# Side chains at the interface of a minibinder and a Rep initiator protein

The starting design is a 66-residue minibinder with three helices, set against a largely helical surface of its target, an initiator Rep protein WH1 domain-containing protein from Gammaproteobacteria. All structures and effects described here are predictions from a model, untested by experiment.

Target sequence: MSTLRHHRQSTVHPNLILRTPIFTPVGRTSRAKGRVADLSSAMREITFARTEGYDDVKIFGSRLNIDTDFKIWTGIVRAFEQYGFQPNGLEMSFSEFSRLCGYPSSAQSTVLKTRVDTSLTRIMSQVITFSAGSKTHKTHLLQSATYDIDANKIKLVPDERLWELYRIDHEILLSLDTQEALQRRETAQCLYMFIHALPKNPAPLAFSRIRSRLCLTGTEAEVNRSIVNGLAEWRRLVTWITH

Starting binder: MTQKELFEKFLKESKPLTDEFLKNPEKIDKNMAIIALLALEFSKGKSEDLLYIAANYKHYLFEKIQ

Co-folded model of the target and the binder:
Amino acid sequence: MSTLRHHRQSTVHPNLILRTPIFTPVGRTSRAKGRVADLSSAMREITFARTEGYDDVKIFGSRLNIDTDFKIWTGIVRAFEQYGFQPNGLEMSFSEFSRLCGYPSSAQSTVLKTRVDTSLTRIMSQVITFSAGSKTHKTHLLQSATYDIDANKIKLVPDERLWELYRIDHEILLSLDTQEALQRRETAQCLYMFIHALPKNPAPLAFSRIRSRLCLTGTEAEVNRSIVNGLAEWRRLVTWITH
Amino acid sequence: MTQKELFEKFLKESKPLTDEFLKNPEKIDKNMAIIALLALEFSKGKSEDLLYIAANYKHYLFEKIQ
Repeated sequence: MSTLRHHRQSTVHPNLILRTPIFTPVGRTSRAKGRVADLSSAMREITFARTEGYDDVKIFGSRLNIDTDFKIWTGIVRAFEQYGFQPNGLEMSFSEFSRLCGYPSSAQSTVLKTRVDTSLTRIMSQVITFSAGSKTHKTHLLQSATYDIDANKIKLVPDERLWELYRIDHEILLSLDTQEALQRRETAQCLYMFIHALPKNPAPLAFSRIRSRLCLTGTEAEVNRSIVNGLAEWRRLVTWITH
Repeated sequence: MTQKELFEKFLKESKPLTDEFLKNPEKIDKNMAIIALLALEFSKGKSEDLLYIAANYKHYLFEKIQ
């Protein structure tokens, strides 16, 4: 009834994941700060939040990077798309999980294992809170991950409530080829996600909303240049154009 | 001019490209990239207008493909 359909060339994401600063251009280093991101506005715009009656939704944790951490998150989503929702956890080889994340087999290394392990920790460190009246529910973006370095195995335990959101709000497909083409172009990737998640006929976009999603600092001119330069990187998706 | 009015002007001026894009719906991300690059020039680098145009154009294409 409610399993995600497998998509060989894309992944499905809810508006919450794409429109809000969960995955951002910032967060590659140990100096990346934790944040509190208020997701309530975006959640109120979707049917799930209105039906459930939540009046406050927040996420806490280390900033997740849109290039590296989102690549790992994509692998998690694809694992559950391909093998179905497994409430007790989904076990696979580290090699298979790396492939689902989009790493080529030639990239297998101790460095990659460490990078994936560290990213899973950052993803697990996210606490999502949902408030409705006097009650606050607290959960994780990913409930648990088990890494067996000697057996080359990983086990992923999903969060049931987050997976419910994925099942209900699954209209936005992100192309795996596009994400690969924009690899290491973090602002460009963030713009790709943001533009794809914006609603039809949106209210006029305020600069503060754009700044907030992209987690950009500096003067308005500096931020505007970053946005313009980032979107210009989309040339990587276009070869020669003939009219 | 409002962002809505600017988008309507952009859509009118890009119609020949739009008609070509609708012949190749499987290339929507490539087509969106072309439109975003054209919108850069059209918006004169003003990111609010640029993003408004890009987002509404995406919806326009998806509705026409359906």

Below, residues numbered up to 66 belong to the binder, and those with higher numbers to the target. Binder helix 2 lays Ala33, Ala36, Leu37 and Leu40 along the target helix that carries Val228, Leu231, Trp234 and Arg235. Helix 3 sets Leu51 among the target's hydrophobic Leu191, Phe194, Ile195 and Ile210, then runs beside the loop from Leu198 to Pro202. At the turn between these helices, Gly45 and Ser47 hydrogen-bond to target Asn224.

Each variant is compared with its parent, the best design up to that point.

## Helix 3 beside the target loop

The A55L mutation is strongly disfavored by the calculation. In the parent, Ala55 of helix 3 rests its methyl group on target Leu198. With leucine, the model cannot place the binder reliably, so there are no new contacts to inspect. A plausible inference is that leucine reaches too far for the space between helix and loop. Alanine stays.

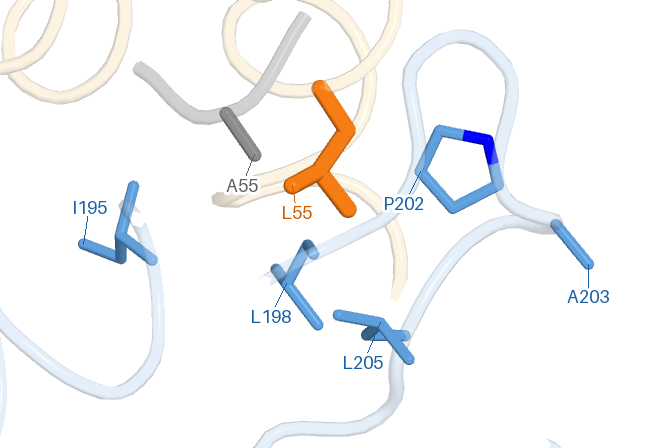
A55L near target Ile195, Leu198 and Pro202, with the old side chain in gray, the new one in orange and target residues in blue. Throughout, dashed lines are the polar contacts of just the one model drawn; the text goes by what most predictions agree on, which may be fewer bonds.

Further along helix 3, E63Y is predicted to destabilize the complex greatly. Glu63 lies against target Lys200 and forms a salt bridge with it, whereas the tyrosine variant has no dependable pose. A neutral ring cannot replace that charge pairing, which may account for the loss. The starting design remains the parent.

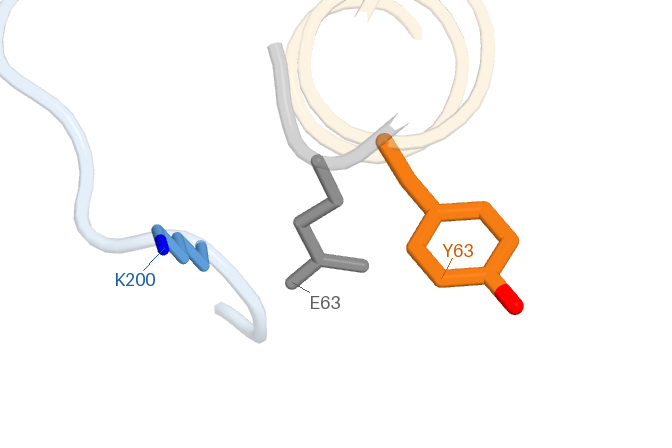
E63Y beside target Lys200.

## Helix 2 opposite Arg235

The calculation favors L37E. Leu37, in helix 2, leans on target Arg235, and glutamate preserves this contact while adding a salt bridge. Arginine has a nonpolar stem and a charged tip, and glutamate probably suits it by complementing both. This variant becomes the parent.

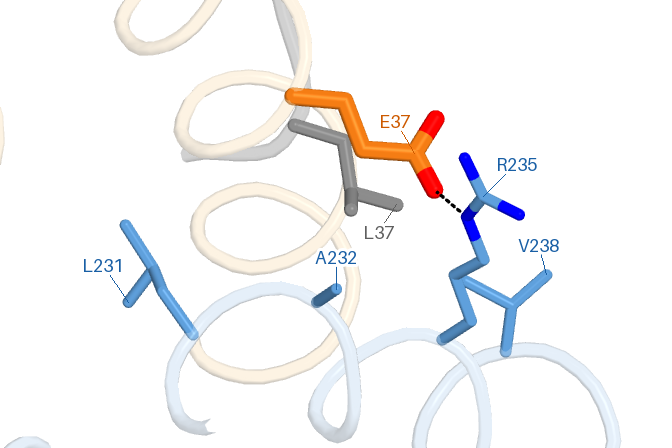
L37E with target Leu231, Ala232, Arg235 and Val238.

## The middle of helix 3 and Pro202

N56Q is predicted to stabilize the complex. Although Asn56 hydrogen-bonds to the backbone of target Asn201 in the starting design, it only grazes Asn201 and Pro202 in the current parent. Glutamine hydrogen-bonds to the backbone of both Pro199 and Asn201 and nestles against Lys200 and Pro202. Its extra methylene seems to bring the amide within reach of the loop. Elsewhere, binder Ala55 gains contact with Ile195 and Gln3 with Leu205, while Glu48 leaves Ile210. The mutation is carried forward.

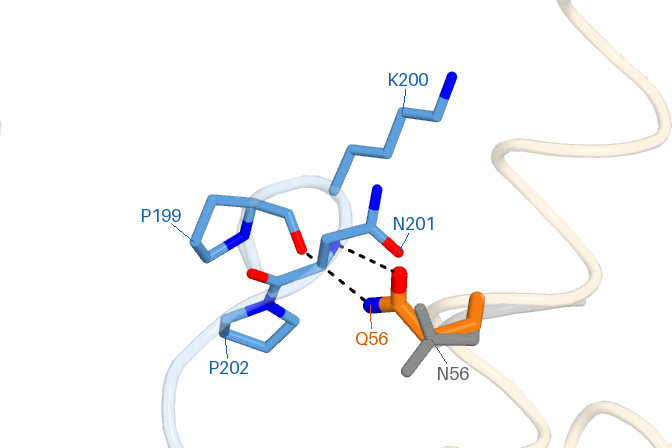
N56Q alongside target Pro199, Lys200, Asn201 and Pro202.

One position earlier, A55V is favored by the calculation. Alanine touches target Ile195 and Leu198, whereas valine sits between Ile195 and Pro202. Valine adds nonpolar bulk close to the backbone, perhaps filling a space too shallow for leucine, though the two were tried in different parents.

The binder also moves on the target. Phe21 in helix 1 now meets Arg235 and Val238, Met32 meets Ala232, and Gln3 lets go of Pro204 and Leu205. The gain may therefore reflect the new seating as well as the local fit. The parent is now L37E/A55V/N56Q.

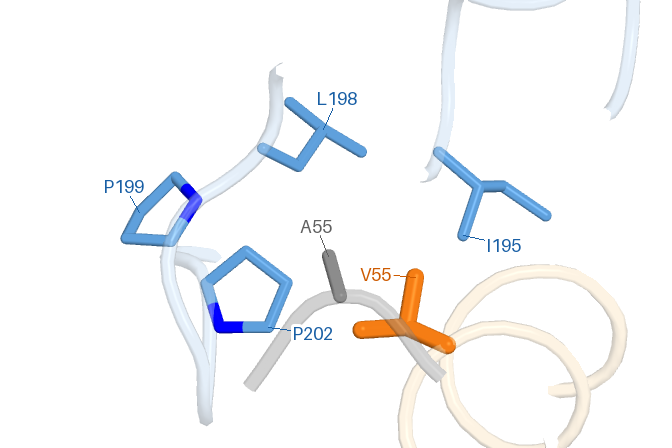
A55V among target Ile195, Leu198, Pro199 and Pro202.

## Helices 1 and 2 around Arg235 and Val238

M32E is predicted to destabilize the complex by a wide margin. Met32, in helix 2, lies across target Ala232 and Arg235. Glutamate instead contacts Val238, forms a salt bridge with Arg236 and hydrogen-bonds to Thr239, while binder Ala36 loses Val228 and Ala232. The new polar interactions apparently fail to repay the lost packing, a reminder that a salt bridge alone need not improve a design. Methionine is retained.

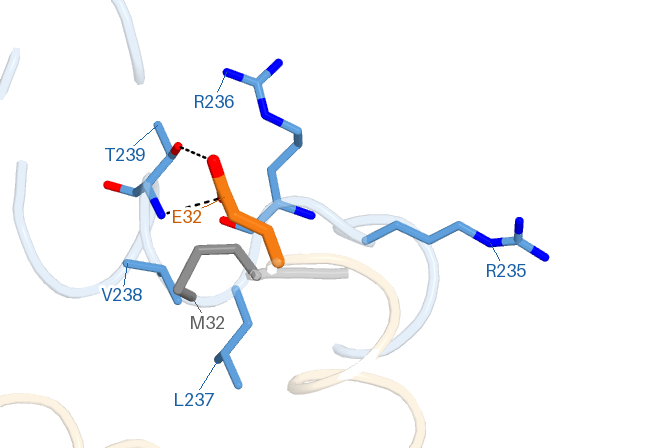
M32E with target Arg235, Arg236, Val238 and Thr239, the parent binder superimposed on the new pose.

In helix 1, F21L is heavily disfavored by the calculation. The phenylalanine ring covers target Arg235 and Val238, but leucine finds no lasting partner. The binder shifts, and Met32 trades Ala232 and Arg235 for Trp234. The ring's reach and flat face may help brace the parent's arrangement, and Phe21 stays.

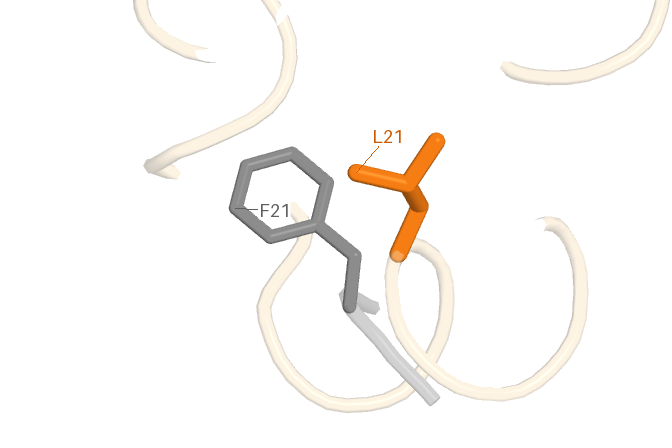
F21L with the parent binder overlaid on the new pose and no target residue near enough to show.

## The start of helix 3 and Leu205

The E48V variant is predicted to destabilize the complex severely. Glu48 lies against target Leu205 and Ala206, while valine contacts Leu205, Phe207 and Ile210. That looks like a good hydrophobic match, but the binder moves and Phe21 leaves Arg235 and Val238. The local contacts do not explain the loss, although glutamate generally suits the first turn of a helix better than valine does. The parent is unchanged.

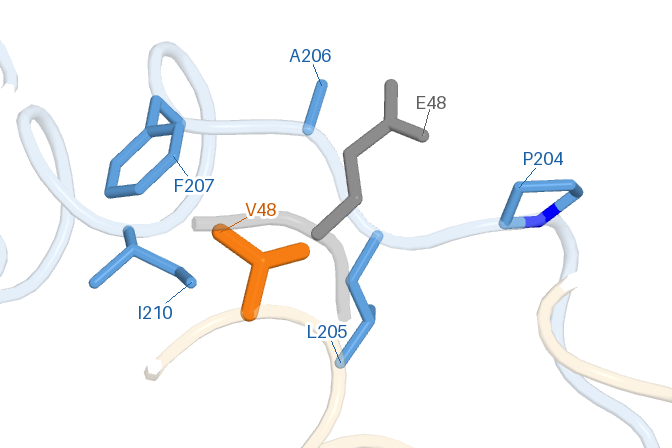
E48V next to target Leu205, Ala206, Phe207 and Ile210.

## Helix 2 near Ala232 and Trp234

The calculation strongly disfavors M32F. Where methionine contacts target Ala232 and Arg235, phenylalanine settles against Ile195 and Trp234 in an altered pose, and binder Phe21 loses its partners. Since both a charged and an aromatic replacement fare badly, this position seems to need something nonpolar and flexible. The variant is set aside.

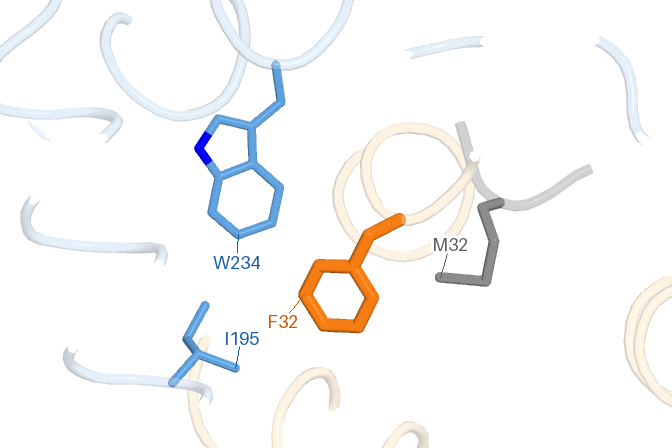
M32F with target Ile195 and Trp234, the parent binder overlaid on the new pose.

Next door, A33F is predicted to destabilize the complex substantially. Ala33 only brushes target Ala232, whereas phenylalanine reaches Trp234, Arg235 and Val238. The binder shifts, and Phe21 gives up those last two residues. The added ring thus appears to displace existing packing, and alanine is kept.

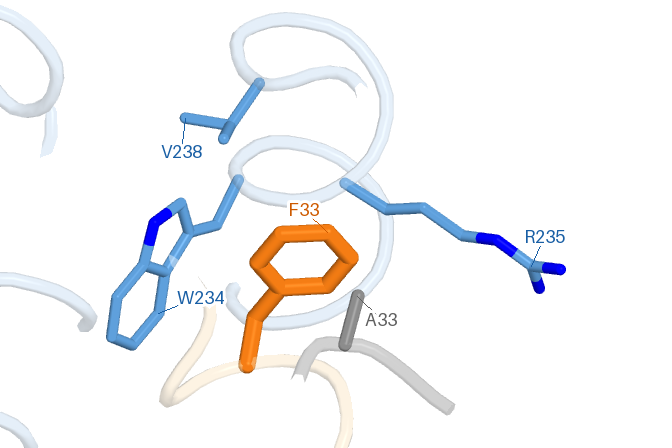
A33F with target Trp234, Arg235 and Val238, the parent binder superimposed on the new pose.

## The start of helix 3 at Glu220 and Asn224

S47N is sharply disfavored by the calculation. Ser47 touches target Phe207, hydrogen-bonds through its side chain to Glu220 and Asn224, and also bonds to Glu220 through its backbone. Asparagine preserves all of this except the side-chain bond to Glu220. Farther away, binder Leu61 loses Val238 and Phe62 loses Ile241. The compact hydroxyl may fit this polar junction in a way the larger amide cannot, so serine remains.

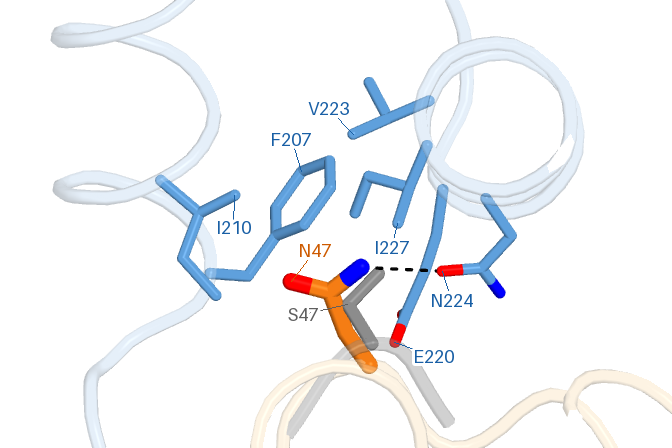
S47N surrounded by target Phe207, Glu220, Asn224 and Ile227.

## Helix 1 near Asn201

K4H is predicted to destabilize the complex greatly. Lysine and histidine alike make only glancing contact with target Asn201, so the local picture offers no explanation. The pose does change, with binder Gln3 returning to Pro204 and Leu205 as Phe21 leaves Arg235 and Val238. The mutation is dropped.

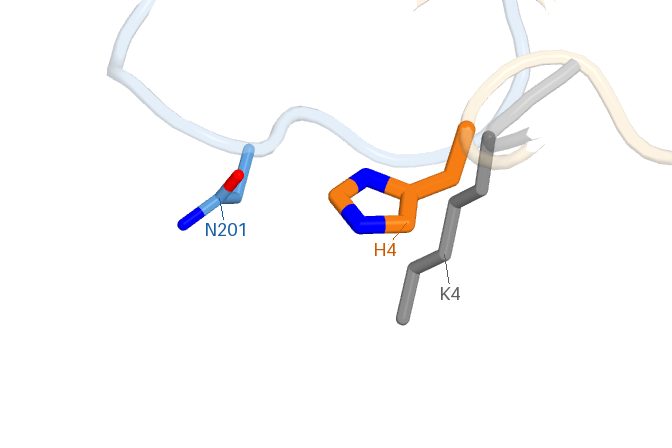
K4H near target Asn201, with the parent binder overlaid on the new pose.

## Helix 2 opposite Arg225

The reversion E37L is strongly disfavored by the calculation. In the parent's present pose, Glu37 forms its salt bridge with target Arg225. Leucine cannot pair with that charge and lies on Ala232 and Arg235 as the binder moves. Glutamate has now outperformed leucine in two backgrounds, with a different arginine partner in each, suggesting that an acid suits this basic face. Glu37 is retained.

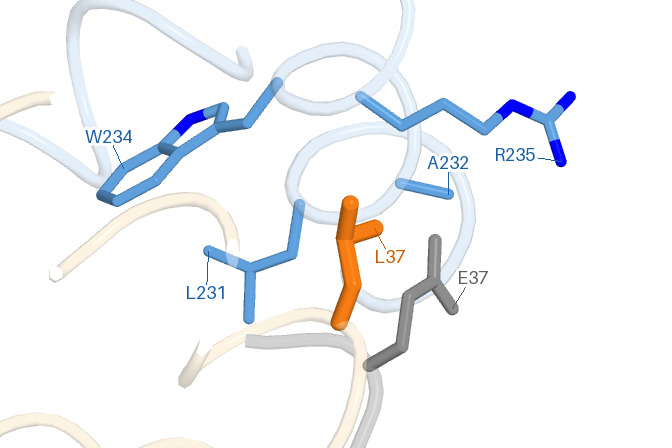
E37L with target Leu231, Ala232, Trp234 and Arg235, the parent binder superimposed on the new pose.

## The binder loop and helix 2 near Asn224

K46F is predicted to destabilize the complex severely. Lys46, in the loop before helix 3, scarcely reaches target Glu220 and Asn224, yet with phenylalanine the model finds no reliable placement for the binder. Such faint contacts do not explain the result, though a positive charge near Glu220 or a polar side chain in the loop could matter. Lysine stays.

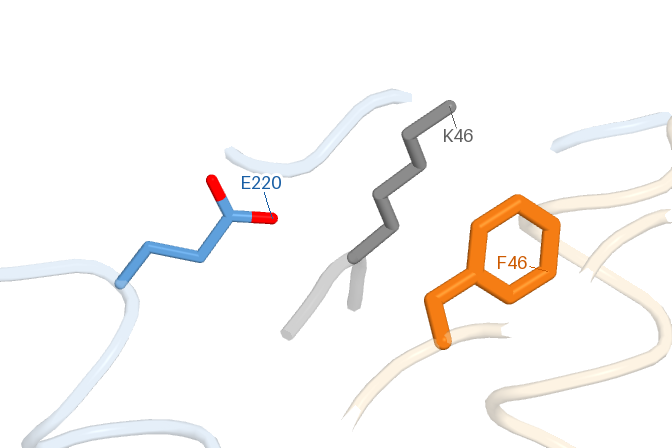
K46F near target Glu220, with the variant overlaid on the parent's pose.

The calculation is essentially indifferent to L40K. Leu40, in helix 2, rests on target Asn224 and Val228, while lysine makes no persistent contact. The binder shifts, losing the contacts of Phe21 with Arg235 and Val238 and of Met32 with Ala232. Gln3 regains Pro204 and Leu205, and Met32 finds Trp234, which may compensate. Several strongly disfavored variants lose the same Phe21 and Met32 contacts, so those losses alone cannot explain their outcomes. With no gain, the parent stands.

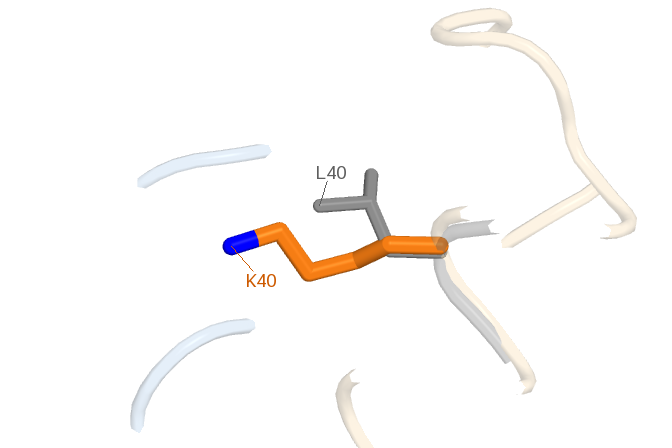
L40K with the parent binder superimposed on the new pose and no target residue close enough to appear.

## The interface as a whole

The best design overall is L37E/A55V/N56Q. The calculation favors it strongly over the starting design and models its interface with confidence.

Final binder: MTQKELFEKFLKESKPLTDEFLKNPEKIDKNMAIIAELALEFSKGKSEDLLYIAVQYKHYLFEKIQ

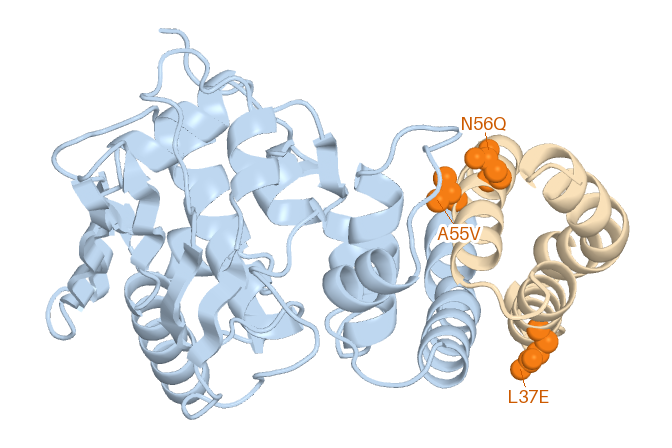
The final complex, with the target in pale blue, the binder in pale orange and the side chains of L37E/A55V/N56Q as orange spheres.

The predictions favor a hydrophobic center bordered by well-placed polar groups. Binder Leu51, never varied here, sits among target Phe194, Ile195, Leu205 and Ile210, and the likewise unvaried Lys58, Leu61, Phe62 and Ile65 extend the helix 3 interface. Position 55 does best with a compact nonpolar side chain, valine, against Ile195 and Pro202. Around target Arg235, the model prefers an aromatic ring at position 21 and flexible methionine at 32, with small alanine at 33.

At the edges, the predictions favor acids at binder positions 37 and 63, facing target Arg225 and Lys200, and serine at 47 between Glu220 and Asn224. Glutamine is favored at 56, although the loop hydrogen bonds it first makes are not among the final pose's contacts. Position 40 tolerates lysine without benefit.

The same predictions argue against leucine at 55, larger side chains at 33 and 47, and exchanging the charged residues at 37, 46, 48 or 63 for hydrophobic or aromatic ones. Even peripheral Lys4 is preferred to histidine. New contacts at one residue often come with losses elsewhere on this target, so each mutation is best judged by how the whole binder is predicted to sit.